The target is the IS3 family transposase from Piscirickettsia salmonis.

Target sequence: MVACNLVTLPRASYYRKKQHQSDDAEIISELKTLASKHKRWGCDKMVAYLKNKGKPWNHKRIRRVYIEMGLNT

Starting nanobody, numbered sequentially along the chain: QVKLQESGGGLVQPGESLTLSCAVSVRLSDFNLVGWYRQAPGKQREMVASINKDGTPFYLDSVKGRFTVSRDNTKNTVKLQMNSLKPEDTAIYYCNAAILRDGVLTMYWGQGTQVTVSS

All structures and binding effects here are model predictions, and experiments might show something different.

## Variant 1: CDR1 and CDR2

Leu33Met/Asn52Tyr/Tyr59His is predicted to be unfavorable for binding the target. Neither the starting nanobody nor this variant can be placed reliably on the target, so contacts cannot explain the loss. The starting sequence remains the template, the design on which the next substitutions are made.

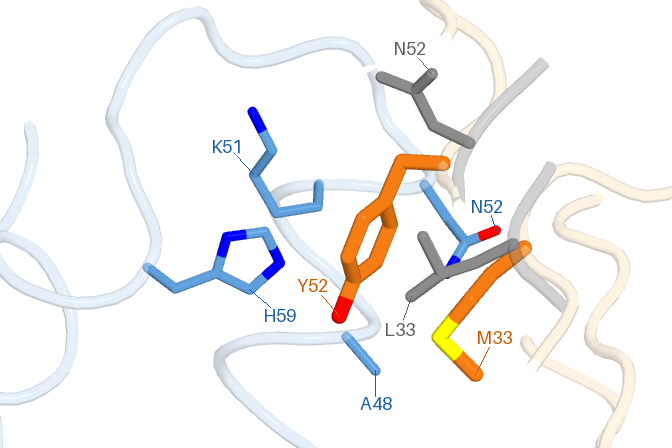
Asn52Tyr and Leu33Met near target Ala48, Lys51, Asn52 and His59, with the old binder laid onto the new pose; in close-ups, old side chains are gray, new ones orange and target residues blue. Each close-up shows one of several predicted models, with close polar atoms joined by dashes; the text goes by what most predictions agree on, which may be fewer bonds.

## Variant 2: position 104

If Val104Leu is introduced into the binder, predicted binding improves greatly. A defined pose emerges, with Leu104 in CDR3 resting against target Ser36 and Lys39, where a helix gives way to a loop. Leucine reaches one carbon farther than valine, which plausibly lets it meet the nonpolar stem of the lysine. This variant becomes the template.

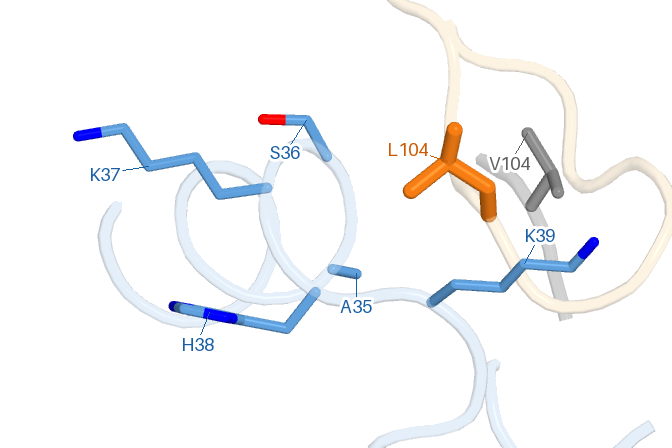
Val104Leu beside target Ala35, Ser36, Lys37, His38 and Lys39.

## Variant 3: CDR2 and CDR3

If we introduce Thr56Lys/Phe58Tyr/Met107Asp, we see tighter predicted binding. In CDR2, Thr56 has no lasting contact, whereas Lys56 forms a salt bridge with target Glu68, despite lying near the like-charged Arg64. Phe58 leans on target Ile28 and Glu68; Tyr58 keeps Ile28, adds Asp24 and hydrogen-bonds to Glu68.

In CDR3, Asp107 replaces methionine's nonpolar contact with target Lys32 by a salt bridge. Binder Asn32 also gains a hydrogen bond to the backbone of target Met69. Better pairing of the target's charged groups probably helps, though no substitution can be credited alone. All three enter the template.

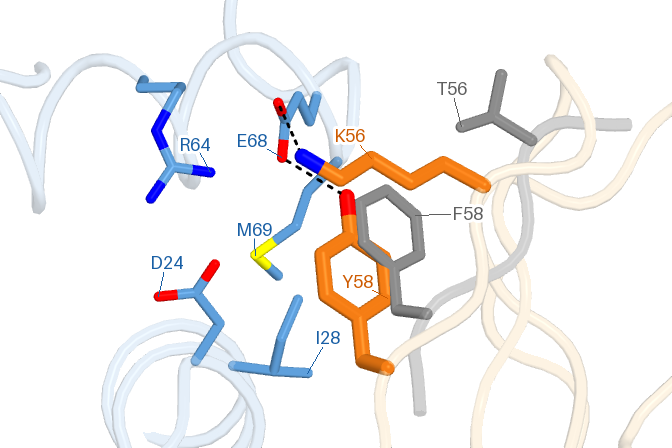
Phe58Tyr and Thr56Lys with target Asp24, Ile28, Arg64, Glu68 and Met69.

## Variant 4: positions 52, 100 and 102

Asn52Val/Leu100Phe/Asp102Tyr has essentially no predicted effect on binding. Val52 trades asparagine's hydrogen bond to the target Glu68 backbone for packing against that residue. Phe100 covers target Leu71 as leucine does, and Tyr102, like aspartate, only grazes Lys39, now along with Arg40. These positions seem tolerant, although gains and losses could be cancelling. The template stays.

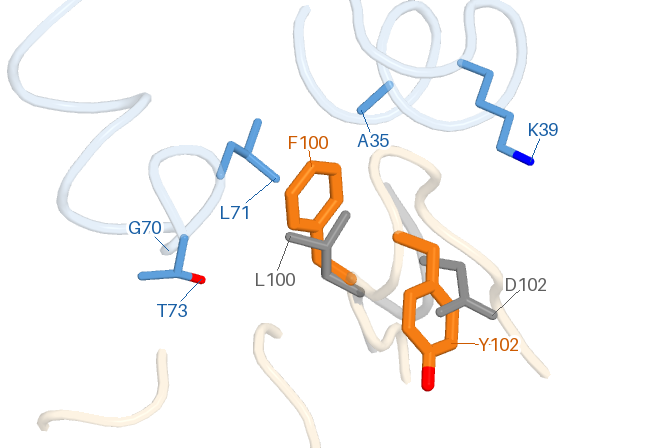
Leu100Phe and Asp102Tyr near target Ala35, Lys39, Gly70, Leu71 and Thr73.

## Variant 5: CDR3

If Asn96Gln/Gly103Tyr/Asp107Gln is introduced, binding is expected to weaken sharply, and the pose becomes uncertain. In the template, Asn96 hydrogen-bonds to target Lys32 and Asp107 pairs with its charge, while Gly103 skims Ala35, His38 and Lys39. Disturbing the lysine's partners could be responsible, as could a large ring where glycine leaves little room. None is kept.

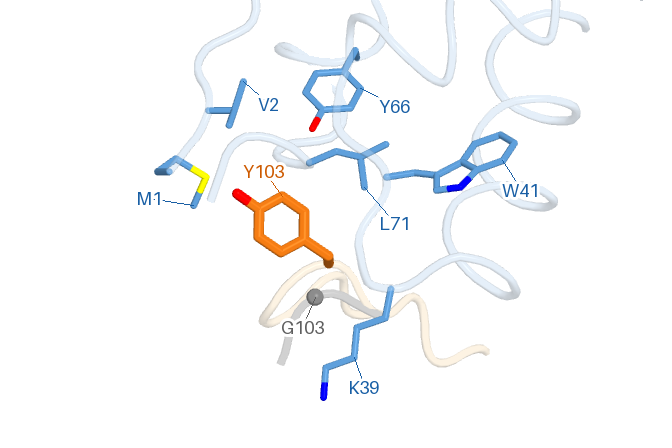
Gly103Tyr, with the variant laid onto the earlier design's pose, near target Lys39, Trp41, Tyr66 and Leu71.

## Variant 6: positions 58, 103 and 105

If we introduce Tyr58Asn/Gly103Asp/Leu105Asn, the model gives much looser binding and no dependable pose. The template's Leu105 lies against target Lys32 and Ala35 and makes a backbone-to-backbone hydrogen bond with Ala35. Small polar residues at 58 and 105 likely give up nonpolar contact with the target helix, and Asp103 may restrict the loop. The template is unchanged.

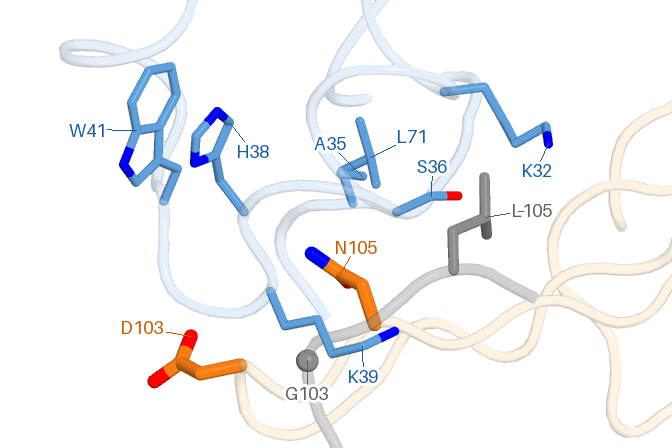
Leu105Asn and Gly103Asp with target Lys32, Ala35, Ser36, His38, Lys39, Trp41 and Leu71.

## Variant 7: position 105

Leu105Val is unfavorable in the predictions. Valine still touches target Lys32 but loses both the packing and the backbone bond with Ala35. Binder Leu104 also leaves target Ser36, and binder Asn32 loses its bond to Met69.

New contacts, from binder Leu100 to target Met69 and from the Asp102 backbone to that of target Thr73, do not compensate. Since valine is also hydrophobic, leucine's length and shape appear to matter for seating CDR3. Leu105 stays.

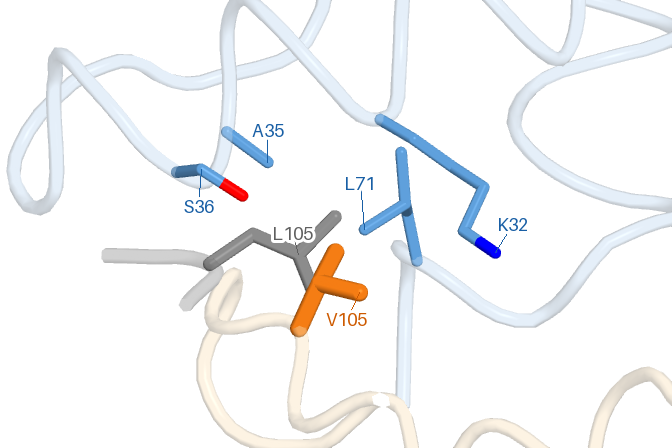
Leu105Val beside target Lys32, Ala35, Ser36 and Leu71.

## Variant 8: positions 52, 96 and 104

If Asn52Arg/Asn96Asp/Leu104Ala is introduced, modelled binding falls steeply, and the binder has no clear placement. Alanine probably cannot match leucine's reach to target Ser36 and Lys39. The asparagines that bond to the target's Glu68 backbone and Lys32 change too, so the cause is unresolved, even though Asp96 might seem a natural partner for lysine. The variant is dropped.

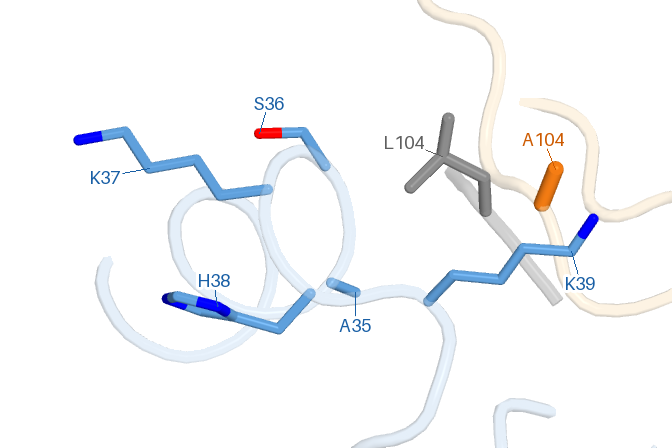
Leu104Ala, with the variant laid onto the earlier design's pose, near target Ala35 through Lys39.

## Variant 9: positions 52, 56 and 105

If we introduce Asn52Asp/Lys56Leu/Leu105Glu, we see looser predicted binding, in a different pose. Binder residues 52 and 56 both leave target Glu68: Asp52 pairs with target Lys51, and Leu56 meets target His59. Glu105 abandons Lys32 and Ala35 for a salt bridge with Lys37 and contact with His38, Trp41 and Tyr49. The new salt bridges apparently do not repay the loss of the earlier arrangement, and the template stands.

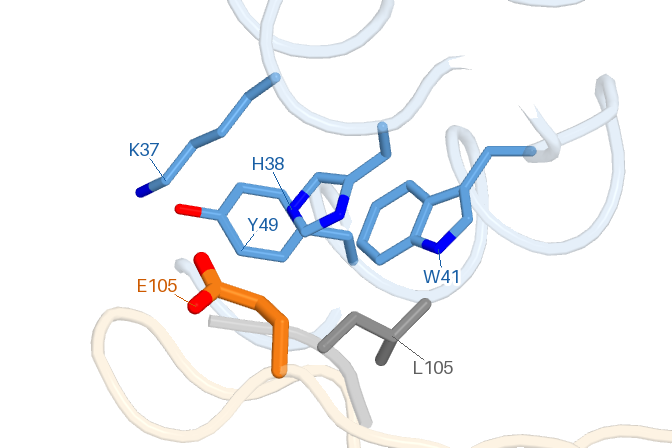
Leu105Glu, with the old binder laid onto the new pose, among target Lys37, His38, Trp41 and Tyr49.

## Variant 10: positions 29, 56 and 99

Ser29Ala/Lys56Ile/Ile99Arg leaves predicted binding about the same. Binder positions 29 and 99 make no persistent contact before or after, and Leu104 shifts from target Ser36 to His38. Ile56 still lies against target Glu68, giving up the salt bridge but also escaping the repulsion from Arg64. Those effects may offset each other, suggesting that a charge at 56 is optional. The template is retained.

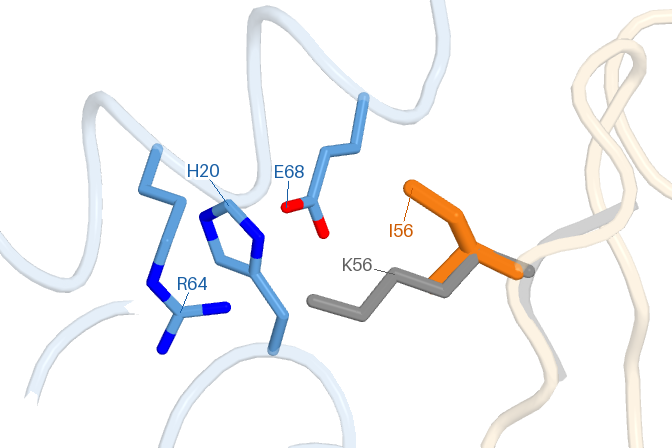
Lys56Ile with target His20, Arg64 and Glu68.

## Variant 11: positions 56, 102 and 104

If Lys56Thr/Asp102Asn/Leu104Gly is introduced, binding is predicted to weaken. Thr56 loses hold of target Glu68, while Asn102 brushes Lys39 just as aspartate does. Gly104 has only glancing contact with Ala35 and Lys39, though binder Leu105 picks up target Leu71. Lost side-chain contact at 56 and 104 is the likeliest explanation. Nothing is carried forward.

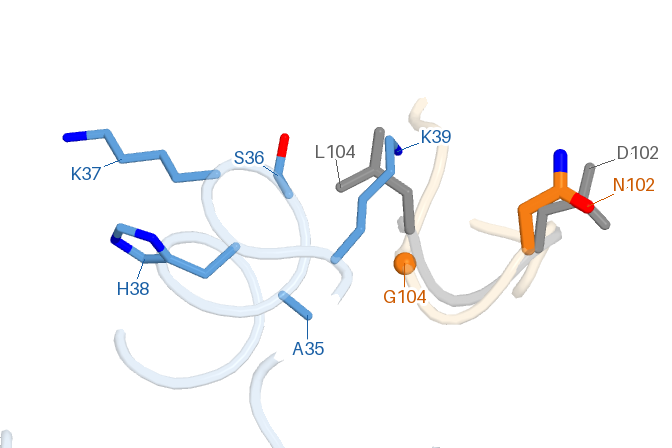
Leu104Gly and Asp102Asn near target Ala35 through Lys39.

## Variant 12: positions 59, 102 and 105

If we introduce Tyr59Lys/Asp102Trp/Leu105Ser, computed binding becomes much looser. Lys59, like tyrosine, hardly reaches target Ala25. Trp102 moves from the edge of Lys39 into backbone hydrogen bonds with target Leu71 and Thr73. Ser105 touches Ala35 and bonds through its backbone to Lys39, but loses Lys32 and the backbone bond to Ala35.

As with Leu105Val, binder Leu100 gains target Met69, while binder Asn32 and Leu104 lose Met69 and Ser36, respectively. This resemblance suggests that shortening residue 105 unseats the loop. The template stays.

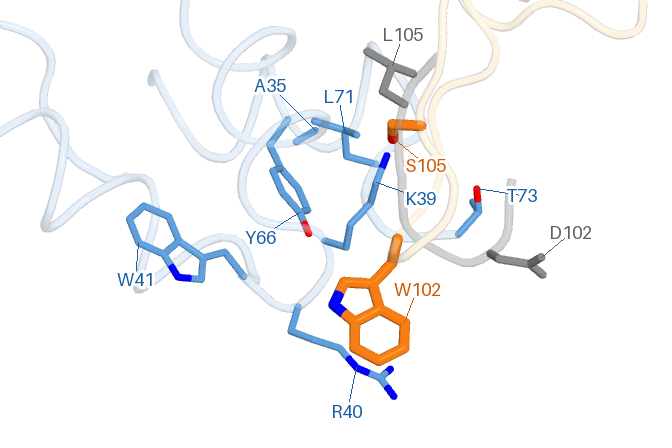
Asp102Trp and Leu105Ser, with the old binder laid onto the new pose, near target Ala35, Lys39, Leu71 and Thr73.

## Variant 13: positions 59, 105 and 107

Tyr59Ser/Leu105Tyr/Asp107Thr is predicted to be strongly unfavorable, and no trustworthy pose remains. Threonine cannot reproduce the salt bridge to target Lys32, and tyrosine may be too bulky for leucine's place beside Ala35. Position 59, only marginally in contact with target Ala25, seems a less likely cause. The variant is set aside.

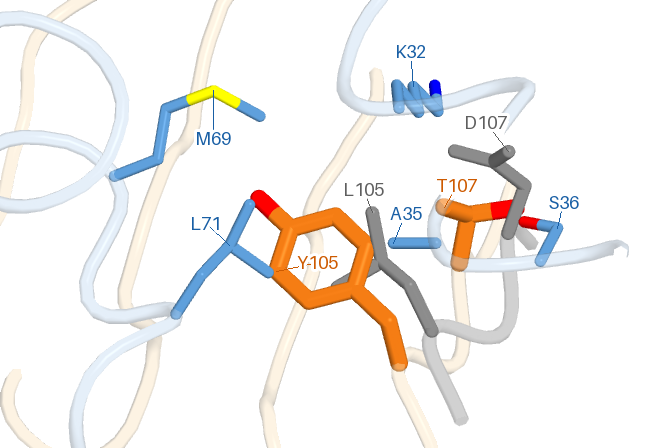
Leu105Tyr and Asp107Thr with target Lys32, Ala35, Ser36, Met69 and Leu71.

## Variant 14: positions 52, 96 and 105

If Asn52Gly/Asn96Gln/Leu105Trp is introduced, expected binding weakens greatly, leaving the pose unresolved. Glycine removes the side chain that bonds to the target Glu68 backbone, glutamine lengthens a partner of target Lys32, and tryptophan may crowd the helix at Ala35. Their separate effects are unknown, and none enters the template.

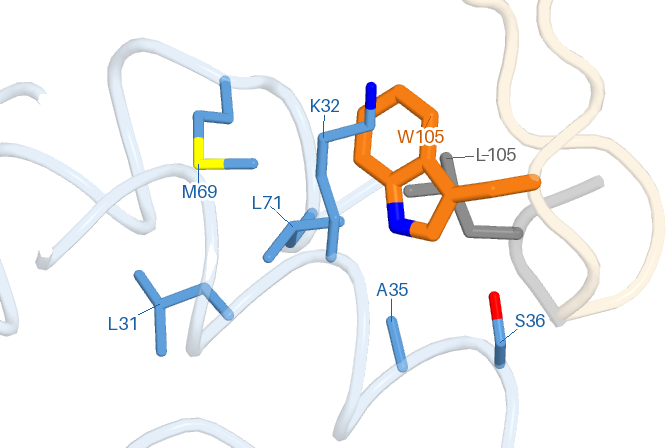
Leu105Trp near target Leu31, Lys32, Ala35, Ser36, Met69 and Leu71.

## Variant 15: position 58

If we introduce Tyr58Ser, the prediction is looser binding. Serine only just reaches target Asp24 and Ile28, and the hydrogen bond to Glu68 disappears. Relief of a like-charge approach between binder Asp61 and target Asp23 does not make up for this. A hydroxyl alone is apparently insufficient, since the ring supplies both packing and reach. Tyr58 stays.

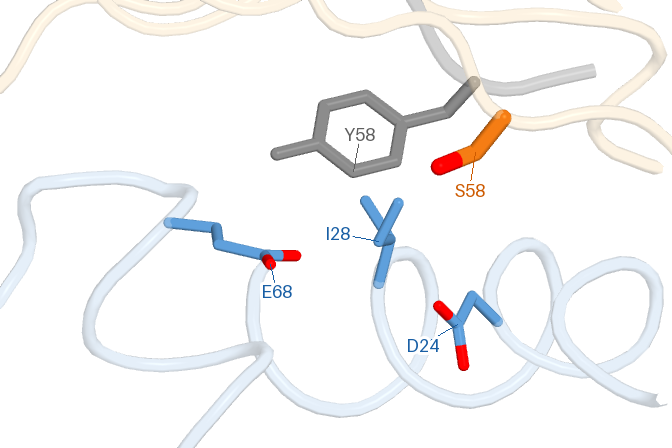
Tyr58Ser with target Asp24, Ile28 and Glu68.

## Variant 16: positions 34, 55 and 99

Val34Ala/Gly55Leu/Ile99Arg is predicted to be favorable. None of these positions, in CDR1, CDR2 and CDR3 respectively, contacts the target consistently before or after, so direct contacts do not explain the gain.

Elsewhere, the binder's Asp102 backbone bonds to target Lys39, Leu105 adds Leu71, and Leu104 leaves Ser36 to lie along Lys37, His38 and Lys39. Binder Asp61 also no longer sits close to target Asp23. The substitutions may act indirectly through loop shape, and all three join the template.

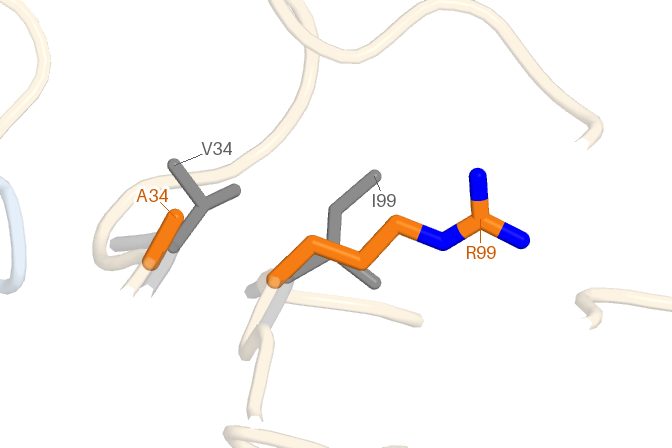
Val34Ala and Ile99Arg, with no target residue close enough to be drawn.

## Variant 17: positions 32, 52 and 104

If Asn32Leu/Asn52His/Leu104Met is introduced, predicted binding weakens severely, and the binder can no longer be positioned with confidence. Binder Asn32 and Asn52 hydrogen-bond to the backbone of target Met69 and Glu68, respectively. Leucine's side chain cannot do this, histidine has a different geometry, and flexible methionine may fit less well along Lys37 to Lys39. Any of these could contribute, and the template is kept.

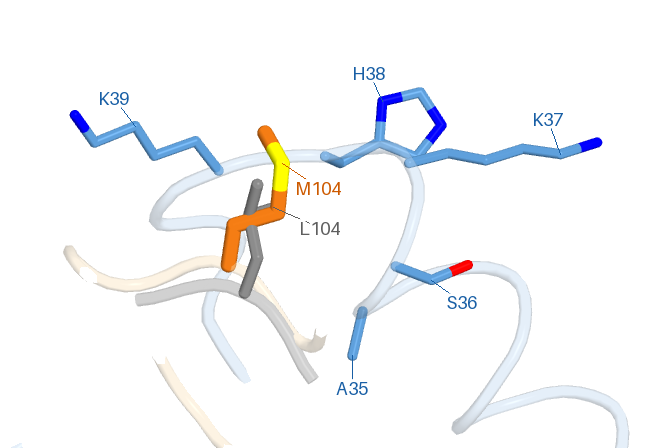
Leu104Met beside target Ala35 through Lys39.

## The design and its target

Variant 16 is the best overall, with a confidently modelled interface and far better predicted binding than the start. It carries Val34Ala/Gly55Leu/Thr56Lys/Phe58Tyr/Ile99Arg/Val104Leu/Met107Asp.

Final sequence: QVKLQESGGGLVQPGESLTLSCAVSVRLSDFNLAGWYRQAPGKQREMVASINKDLKPYYLDSVKGRFTVSRDNTKNTVKLQMNSLKPEDTAIYYCNAARLRDGLLTDYWGQGTQVTVSS

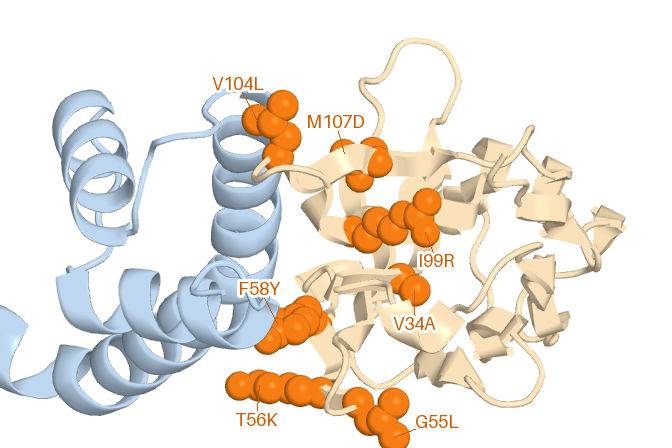
The whole final complex, with the target pale blue, the binder pale orange and side chains that differ from the start as orange spheres.

The predictions favor leucine at binder positions 104 and 105, covering the end of the target helix from Lys32 to Lys39, and tyrosine at 58, lying on Asp24 and Ile28 while bonding to Glu68. Single substitutions support each of these. Binder Leu33, Met47 and Leu100 add nonpolar contact, against target Ile28 and Met69, Ala25 and Ile28, and Leu71, respectively.

With less certainty, they favor polar partners for target Lys32, supplied by binder Tyr37, Asn96 and Asp107, and hydrogen bonds from binder Asn32 and Asn52 to the target backbone at Met69 and Glu68. Position 56 appears to want a side chain that reaches Glu68, whether lysine or isoleucine. Positions 52, 100 and 102 accept valine, phenylalanine and tyrosine together.

The predictions argue against shortening residues 58, 104 or 105. Every tested replacement of Leu105, whether smaller, polar or aromatic, occurs in a variant with weaker predicted binding. So does every replacement of Asn96, Gly103 or Asp107, although those are seen only alongside other substitutions.